Designing a minibinder against a HesB-like protein

How does a helical protein get a grip on a surface made mostly of loops? This site on a HesB-like protein from Bacilli mixes aromatic and aliphatic side chains with polar groups and exposed backbone. A binder has to cover the greasy parts while compensating any polar group that it cuts off from water.

The target sequence was: MKFSVTSEAAQWFIKELDLKPGGAVKIFTKIYGGIPTVYPSFFLGIAPGNKDDESTAKTVVDDITFYIESGNEWIVDNHDLTVEYNGQDVDYRFSD

The starting minibinder, 68 residues long, was: QSRESLIREANNLLDEIFEIYEKIKGTKKGRRAEPMIKNLKKAKKYVDSFSEKQAKVAIKNLKEILAQ

The predicted pose of the binder on its target:
């Protein structure tokens, strides 16, 4: 899958953002500050989302909708993005 | 709007932000903006290589910064 979220990562988001069932997390891109990506000058931003937003990169894990904001799905055109939990923090792993 | 036009717009917005920063950099507000400015100066090195979609994201972000 080009975009995936592990259950452990989803549980971290539920806890840290106090998400309710049917909640959503939006991933977007920024040119300053945030989570580094494999794309020079582009970083990920994370925000509460809306489950009904259209996206070509959307998945539901533990009744939370995770999606890459429309216009930003290009970040998974040539790489897979896996959102996972390492025991301390959420990792955003890009892979070929 | 062409990729070249979008890149030109992104560069113009960056230059506008840097010009504002130069006017305030000795102030408290300027010091708070410094981490963002450092990142934007790095981004300027890559703007000419941005795809059309990347340039659109950059323009959106830069306009948001200027609106503040």
């Amino acid at each position: 899958m080009k975009f995936s979220v592990t259950s452990e990562a989803a549980q971290w988001f539920i806890k840290e953002l106090d998400l309710k069932p049917g909640g959503a997390v939006k991933i977007f891109t920024k040119i300053y500050g945030g989570i580094p990506t494999v794309y020079p000058s582009f970083f990920l931003g994370i925000a509460p989302g809306n489950k009904d937003d259209e996206s070509t990169a959307k998945t539901v894990v533990d009744d939370i909708t995770f999606y890459i904001e429309s216009g930003n799905e290009w970040i998974v055109d040539n790489h897979d993005l896996t959102v996972e939990y390492n025991g301390q923090d959420v990792d955003y792993r890009f892979s070929d | 709007q062409s990729r070249e036009s979008l890149i030109r717009e992104a560069n113009n917005l960056l230059d506008e932000i840097f010009e504002i920063y130069e006017k305030i950099k000795g102030t408290k507000k300027g010091r708070r903006a410094e981490p963002m400015i450092k990142n934007l100066k790095k981004a300027k090195k890559y703007v000419d290589s941005f795809s059309e979609k990347q340039a659109k994201v950059a323009i959106k972000n830069l306009k948001e910064i200027l609106a503040q």

All structures and outcomes here were computed, and none was confirmed by experiment.

In the starting model, the binder's second helix laid Met36, Asn39 and Leu40 against target Tyr32, and Tyr46 against target Pro40. Phe50, in the following loop, met target Ser41 and Phe42. The third helix ran from target Trp74 across Phe42 to Ile31 and Tyr32. Each variant was compared with the parent sequence, meaning the best design up to that point.

Variant 1. For the Gln54 to Phe variant, the predicted strength of binding shrank sharply. The glutamine, on the third helix, had rested against target Phe42 and Trp74. Another ring might seem a natural partner for those two, but the binder could no longer be placed reliably, leaving no contacts to interpret. The swap was dropped.

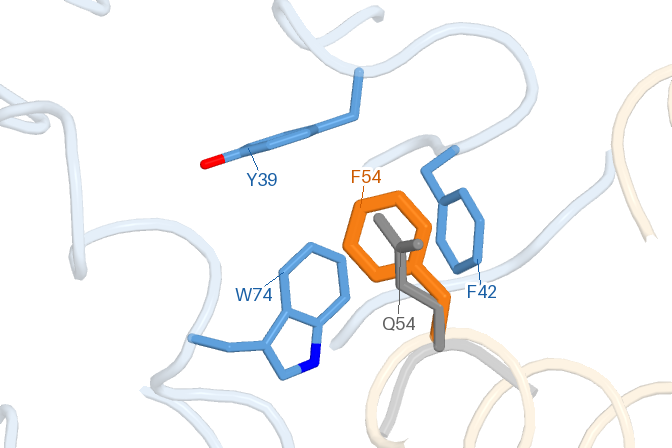
Gln54 to Phe is shown with the old side chain in gray, the new one in orange, and target Tyr39, Phe42 and Trp74 in blue. Dashes in these pictures mark polar contacts in a single prediction; a bond that most other predictions lack is treated as absent in the text.

Variant 2. Following Ala43 to Val and Tyr46 to Trp, both on the second helix, the binder was predicted to bind more strongly. Valine settled against target Ile31, which alanine had only grazed, and tryptophan kept the contact with target Pro40. Binder Asn39 traded its contact with target Tyr32 for a hydrogen bond to the Ile31 backbone, while binder Lys60 lost its salt bridge to target Glu69. Fuller nonpolar packing may explain the gain, though neither swap can be credited alone. Both were carried forward.

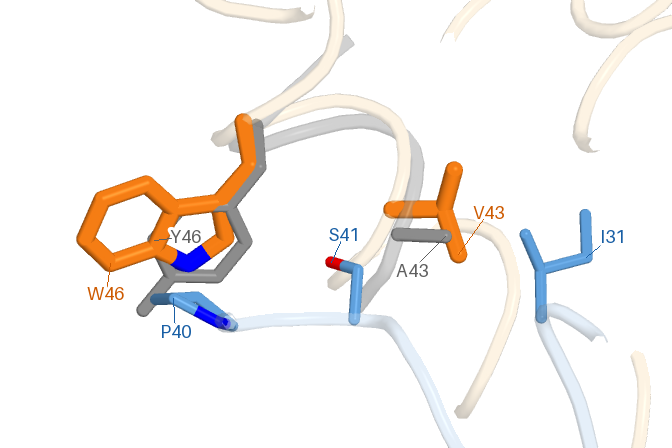
Ala43 to Val and Tyr46 to Trp are shown with target Ile31, Pro40 and Ser41.

Variant 3. With Asn39 to Asp, the modelled complex held together more tightly than the parent's. Asparagine's hydrogen bond to the target backbone at Ile31 gave way to one at Gly33, and aspartate also lay against target Tyr32 and Phe43. Binder Lys42 and Val43 gained backbone hydrogen bonds with target Ser41. A carboxylate is a good acceptor for a backbone NH, which plausibly suited this loop. Asp39 joined the parent sequence.

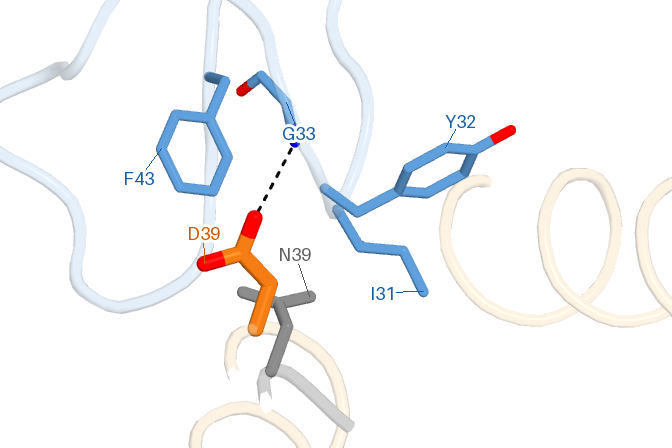
Asn39 to Asp is shown with target Ile31, Tyr32, Gly33 and Phe43.

Variant 4. For Gln54 to His, computed binding strength fell steeply. Histidine still touched target Phe42 and Trp74, but the backbone hydrogen bonds with target Ser41 disappeared. The rigid ring may have shifted how the binder sat, and Gln54 stayed.

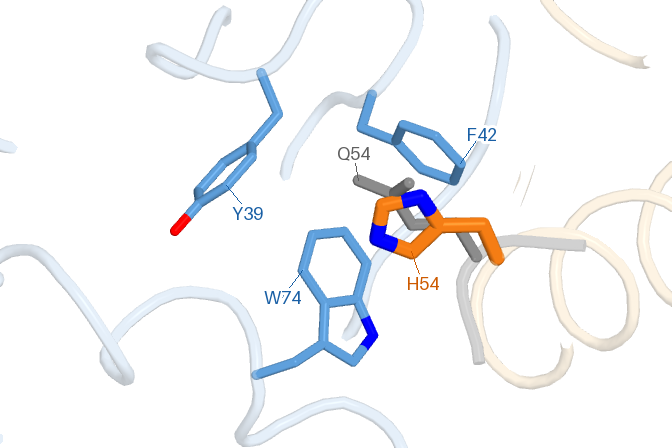
Gln54 to His is shown with target Tyr39, Phe42 and Trp74.

Variant 5. After Leu40 to Ile, the binder was expected to bind about as strongly as before. Isoleucine kept leucine's contact with target Ile31 and also reached Tyr32. Either aliphatic shape apparently served, and the parent sequence kept leucine.

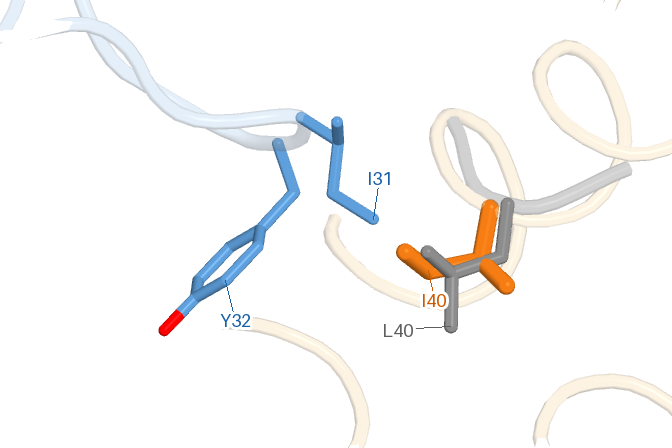
Leu40 to Ile is shown with target Ile31 and Tyr32.

Variant 6. The complex carrying Met36 to His was predicted to be less tight than the parent's. Both residues lay against target Tyr32, and binder Asn61 now touched it too, so the contacts offered no clear explanation. Flexible, nonpolar methionine may fit that ring better, and it was retained.

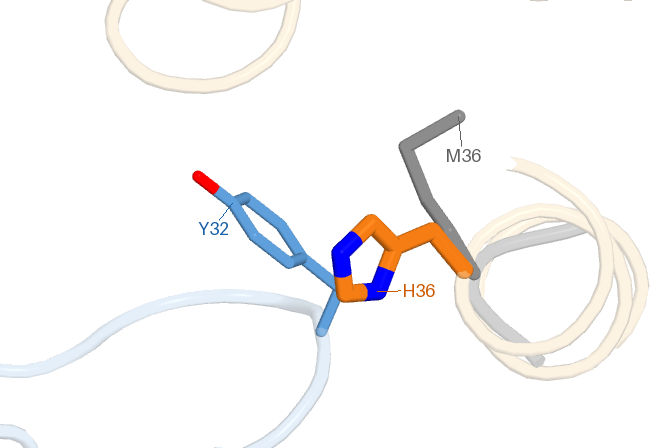
Met36 to His is shown with target Tyr32.

Variant 7. For Phe50 to Tyr, in the binder's loop, predicted binding strength grew. The ring stayed on target Phe42, and the residue gained a hydrogen bond to target Ser41. That serine lost its backbone hydrogen bonds with binder Lys42 and Val43 but now packed against binder Lys42 and Trp46. Tyrosine seemed to suit a spot with both an aromatic and a polar neighbour, and it entered the parent sequence.

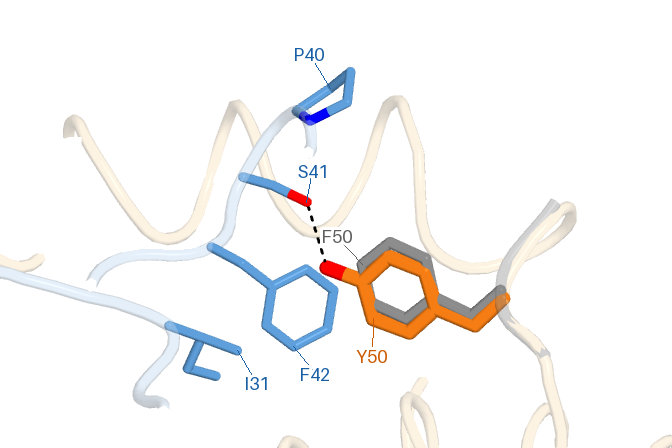
Phe50 to Tyr is shown with target Ile31, Pro40, Ser41 and Phe42.

Variant 8. Following Gln54 to Tyr and Ala58 to Trp, the binder was predicted to bind far more weakly. In the parent, Gln54 met target Phe42 and Trp74, and Ala58 met target Ile31. The variant had no dependable binding position. Two large rings a helical turn apart may have crowded the interface, but their effects could not be separated. Neither was kept.

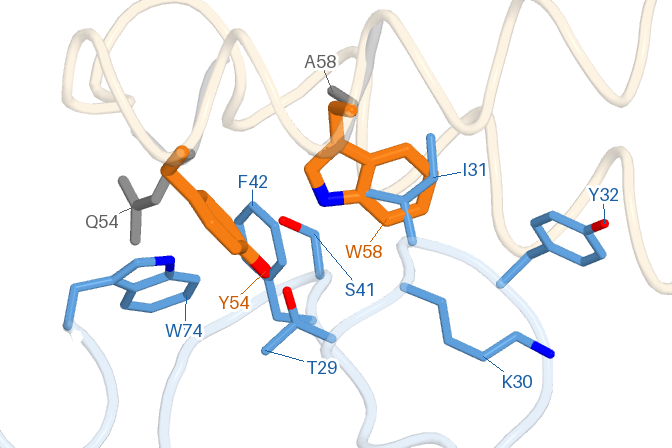
Gln54 to Tyr and Ala58 to Trp are laid onto the parent's pose, near target Ile31, Phe42 and Trp74.

Variant 9. With Asp39 to Gly, the modelled complex was much looser than the parent's. Glycine only brushed target Ile31 and Tyr32, giving up the hydrogen bond to Gly33 and the contact with Phe43. Losing that anchor probably mattered, and glycine also tends to destabilize helices. Aspartate stayed.

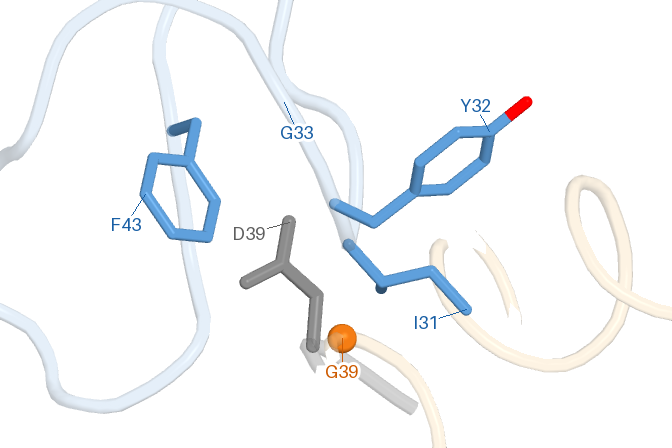
Asp39 to Gly is shown with target Ile31, Tyr32, Gly33 and Phe43.

Variant 10. For Val57 to Ala, on the third helix, computed binding strength held roughly steady. Alanine scarcely reached target Thr29 and Phe42, where valine had packed, and binder Asn61 lost its hydrogen bond to the target's Ile31 backbone. A new salt bridge from binder Lys53 to target Asp77 may have compensated. The parent sequence was unchanged.

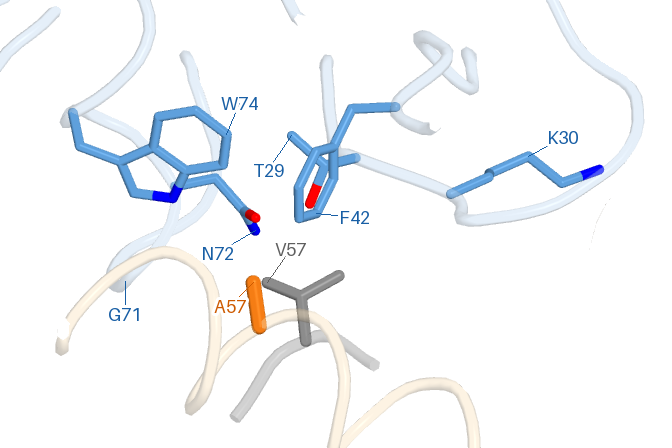
Val57 to Ala is shown with target Thr29, Phe42, Asn72 and Trp74.

Variant 11. After Asp39 to Ile, the binder was expected to bind much more weakly. Isoleucine still leaned on target Tyr32, but it missed Phe43 and made no hydrogen bond to Gly33. Nonpolar packing apparently could not replace the polar contact, and the swap was discarded.

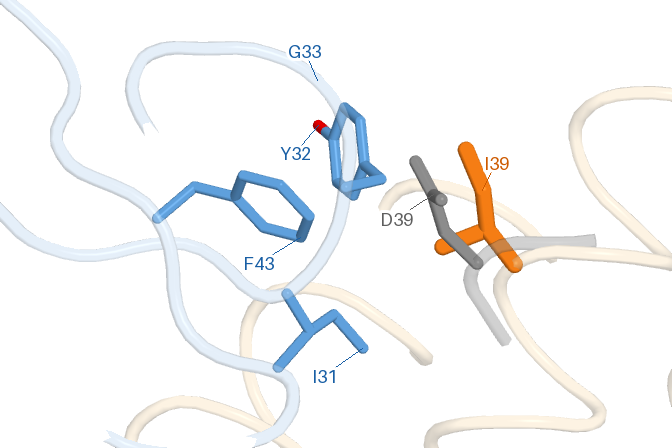
Asp39 to Ile is shown with target Ile31, Tyr32, Gly33 and Phe43.

Variant 12. The complex carrying Leu40 to Asp was predicted to bind less tightly than the parent's. Aspartate hardly met target Ile31, and neighbouring binder Asp39 lost its contact with target Phe43. Since leucine and isoleucine had both served, a short, charged side chain was probably a poor match for this greasy patch. Leucine remained.

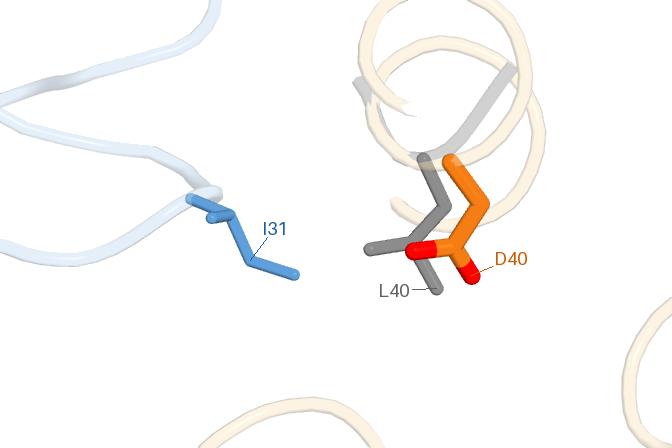
Leu40 to Asp is shown with target Ile31.

Variant 13. For Asp39 to Tyr, predicted binding strength dropped sharply. Tyrosine lay against target Tyr32, Gly33 and Phe43, yet made no hydrogen bond to the Gly33 backbone. Glycine and isoleucine had lacked that bond too, suggesting that it mattered more than covering the surface. Asp39 was again retained.

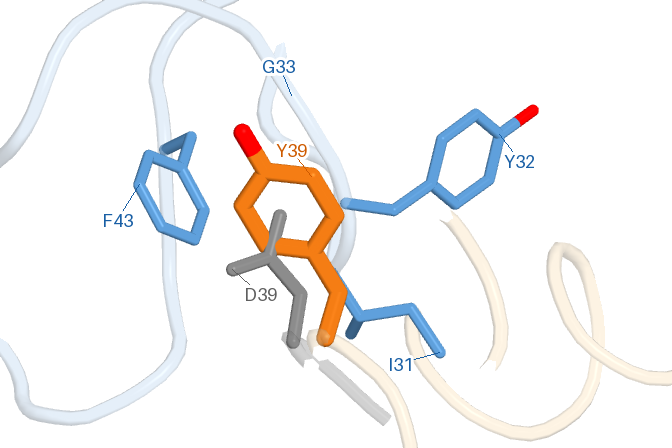
Asp39 to Tyr is shown with target Ile31, Tyr32, Gly33 and Phe43.

Variant 14. Following Val57 to Ala and Ala58 to Val, the binder bound more weakly in the prediction. Position 57 lost most of its packing, position 58 moved from target Ile31 to Phe42, and binder Asn61 let go of target Lys30 and the Ile31 backbone. Val57 to Ala alone had changed little, which pointed to the extra bulk at 58, at least in this pairing. Neither swap was kept.

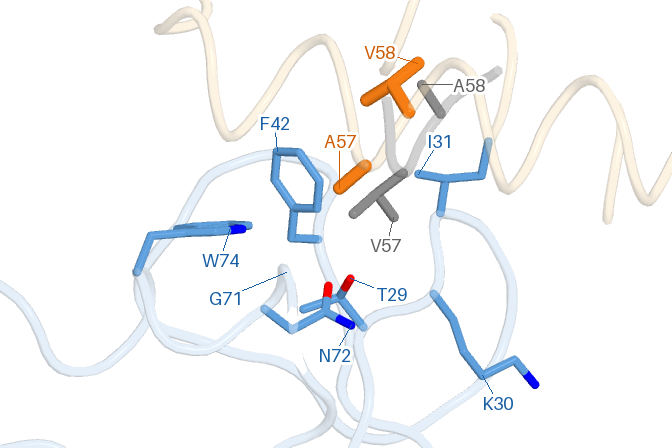
Val57 to Ala and Ala58 to Val are shown with target Thr29, Lys30, Ile31 and Phe42.

Variant 15. With Gln54 to Met, the modelled complex was less tight than the parent's. Methionine preserved the contacts with target Phe42 and Trp74, although binder Trp46 slipped off target Ser41. A flexible chain seemed less disruptive here than a ring, but the contacts did not reveal why glutamine did better. It stayed in place.

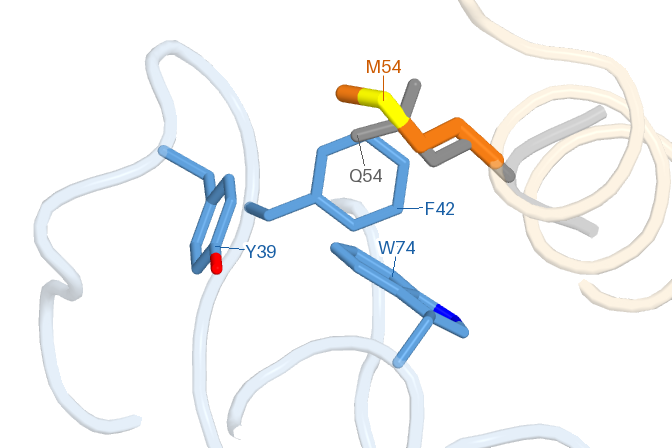
Gln54 to Met is shown with target Tyr39, Phe42 and Trp74.

Variant 16. For Ile65 to Leu, near the end of the third helix, predicted binding strength persisted at about the same level. Both isomers rested on target Tyr32, which seemed indifferent to where the side chain branched. The parent sequence kept isoleucine.

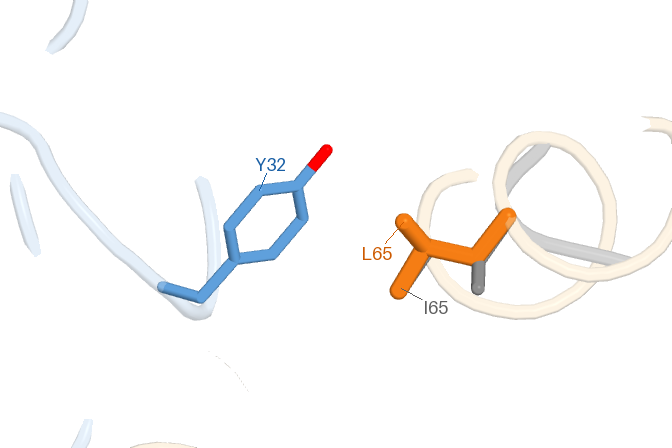
Ile65 to Leu is shown with target Tyr32.

Variant 17. After Val43 to His, the binder was expected to bind far more weakly. Where valine had simply touched target Ile31, histidine also reached Ser41 and Phe42 and hydrogen bonded to the backbone of Ile31 and Ser41. However, binder Trp46, Val57 and Ala58 lost contact with target Ser41, Thr29 and Ile31, respectively. The larger, polar ring may have won its contacts at the expense of the overall fit. Valine remained.

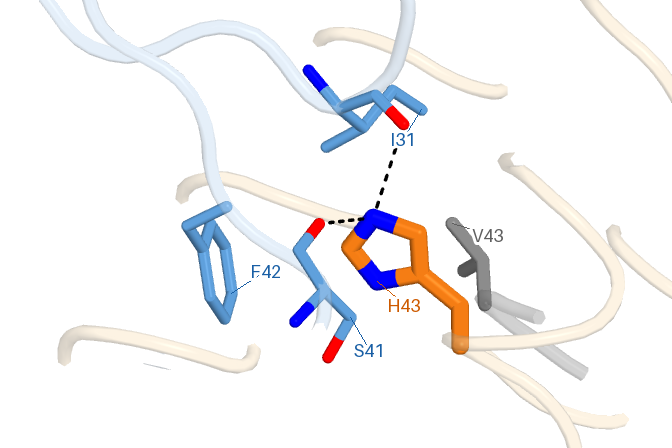
Val43 to His is shown with target Ile31, Ser41 and Phe42.

Variant 18. The complex carrying Val57 to Arg was predicted to be looser than the parent's. Arginine kept target Thr29, left Phe42, and added a salt bridge to Glu69 and a hydrogen bond to Asn72. Alanine had given up Phe42 packing at little cost, so the penalty more likely came from confining and dehydrating a long, charged side chain. The swap was dropped.

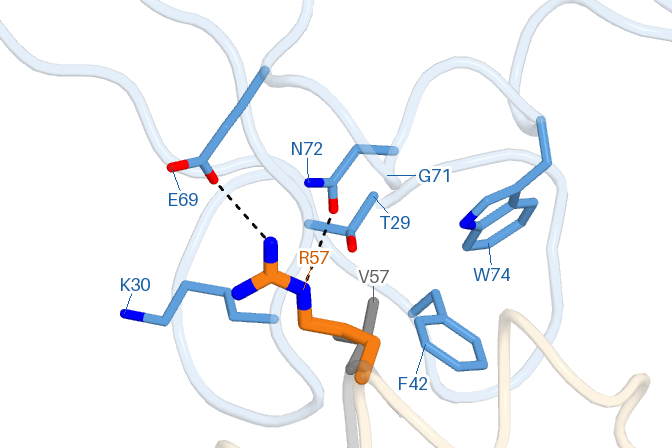
Val57 to Arg is shown with target Thr29, Phe42, Glu69 and Asn72.

The best design overall was variant 7, which carried Asn39 to Asp, Ala43 to Val, Tyr46 to Trp and Phe50 to Tyr. Its interface was modelled with confidence, and it was predicted to bind far better than the start.

Its sequence was: QSRESLIREANNLLDEIFEIYEKIKGTKKGRRAEPMIKDLKKVKKWVDSYSEKQAKVAIKNLKEILAQ

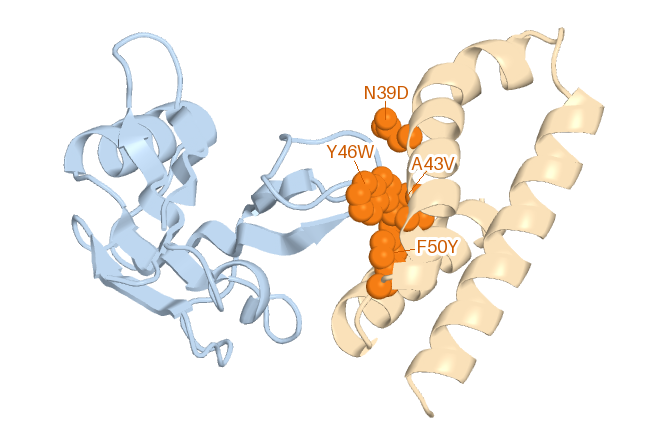
The whole final complex is shown with the target in pale blue, the binder in pale orange, and the side chains that differ from the start as orange spheres.

What, then, did this target want? The predictions favored a nonpolar cover for target Ile31 and Tyr32, built from binder Met36, Leu40, Val43, Ala58, Leu62 and Ile65, with leucine or isoleucine acceptable at 40 and 65. Around it they favored precise polar contacts: binder Asp39 on the backbone of target Gly33, and binder Tyr50 between target Ser41 and Phe42. Binder Trp46, which arrived together with Val43, covered target Pro40, and glutamine was the preferred residue at binder position 54, beside target Phe42 and Trp74.

On the binder, the predictions argued against replacing Asp39, against rings or methionine at 54, against histidine at 36 or 43, against aspartate at 40 or arginine at 57, and probably against added bulk at 58. New hydrogen bonds and salt bridges were no guarantee of a predicted gain, especially when the surrounding packing suffered.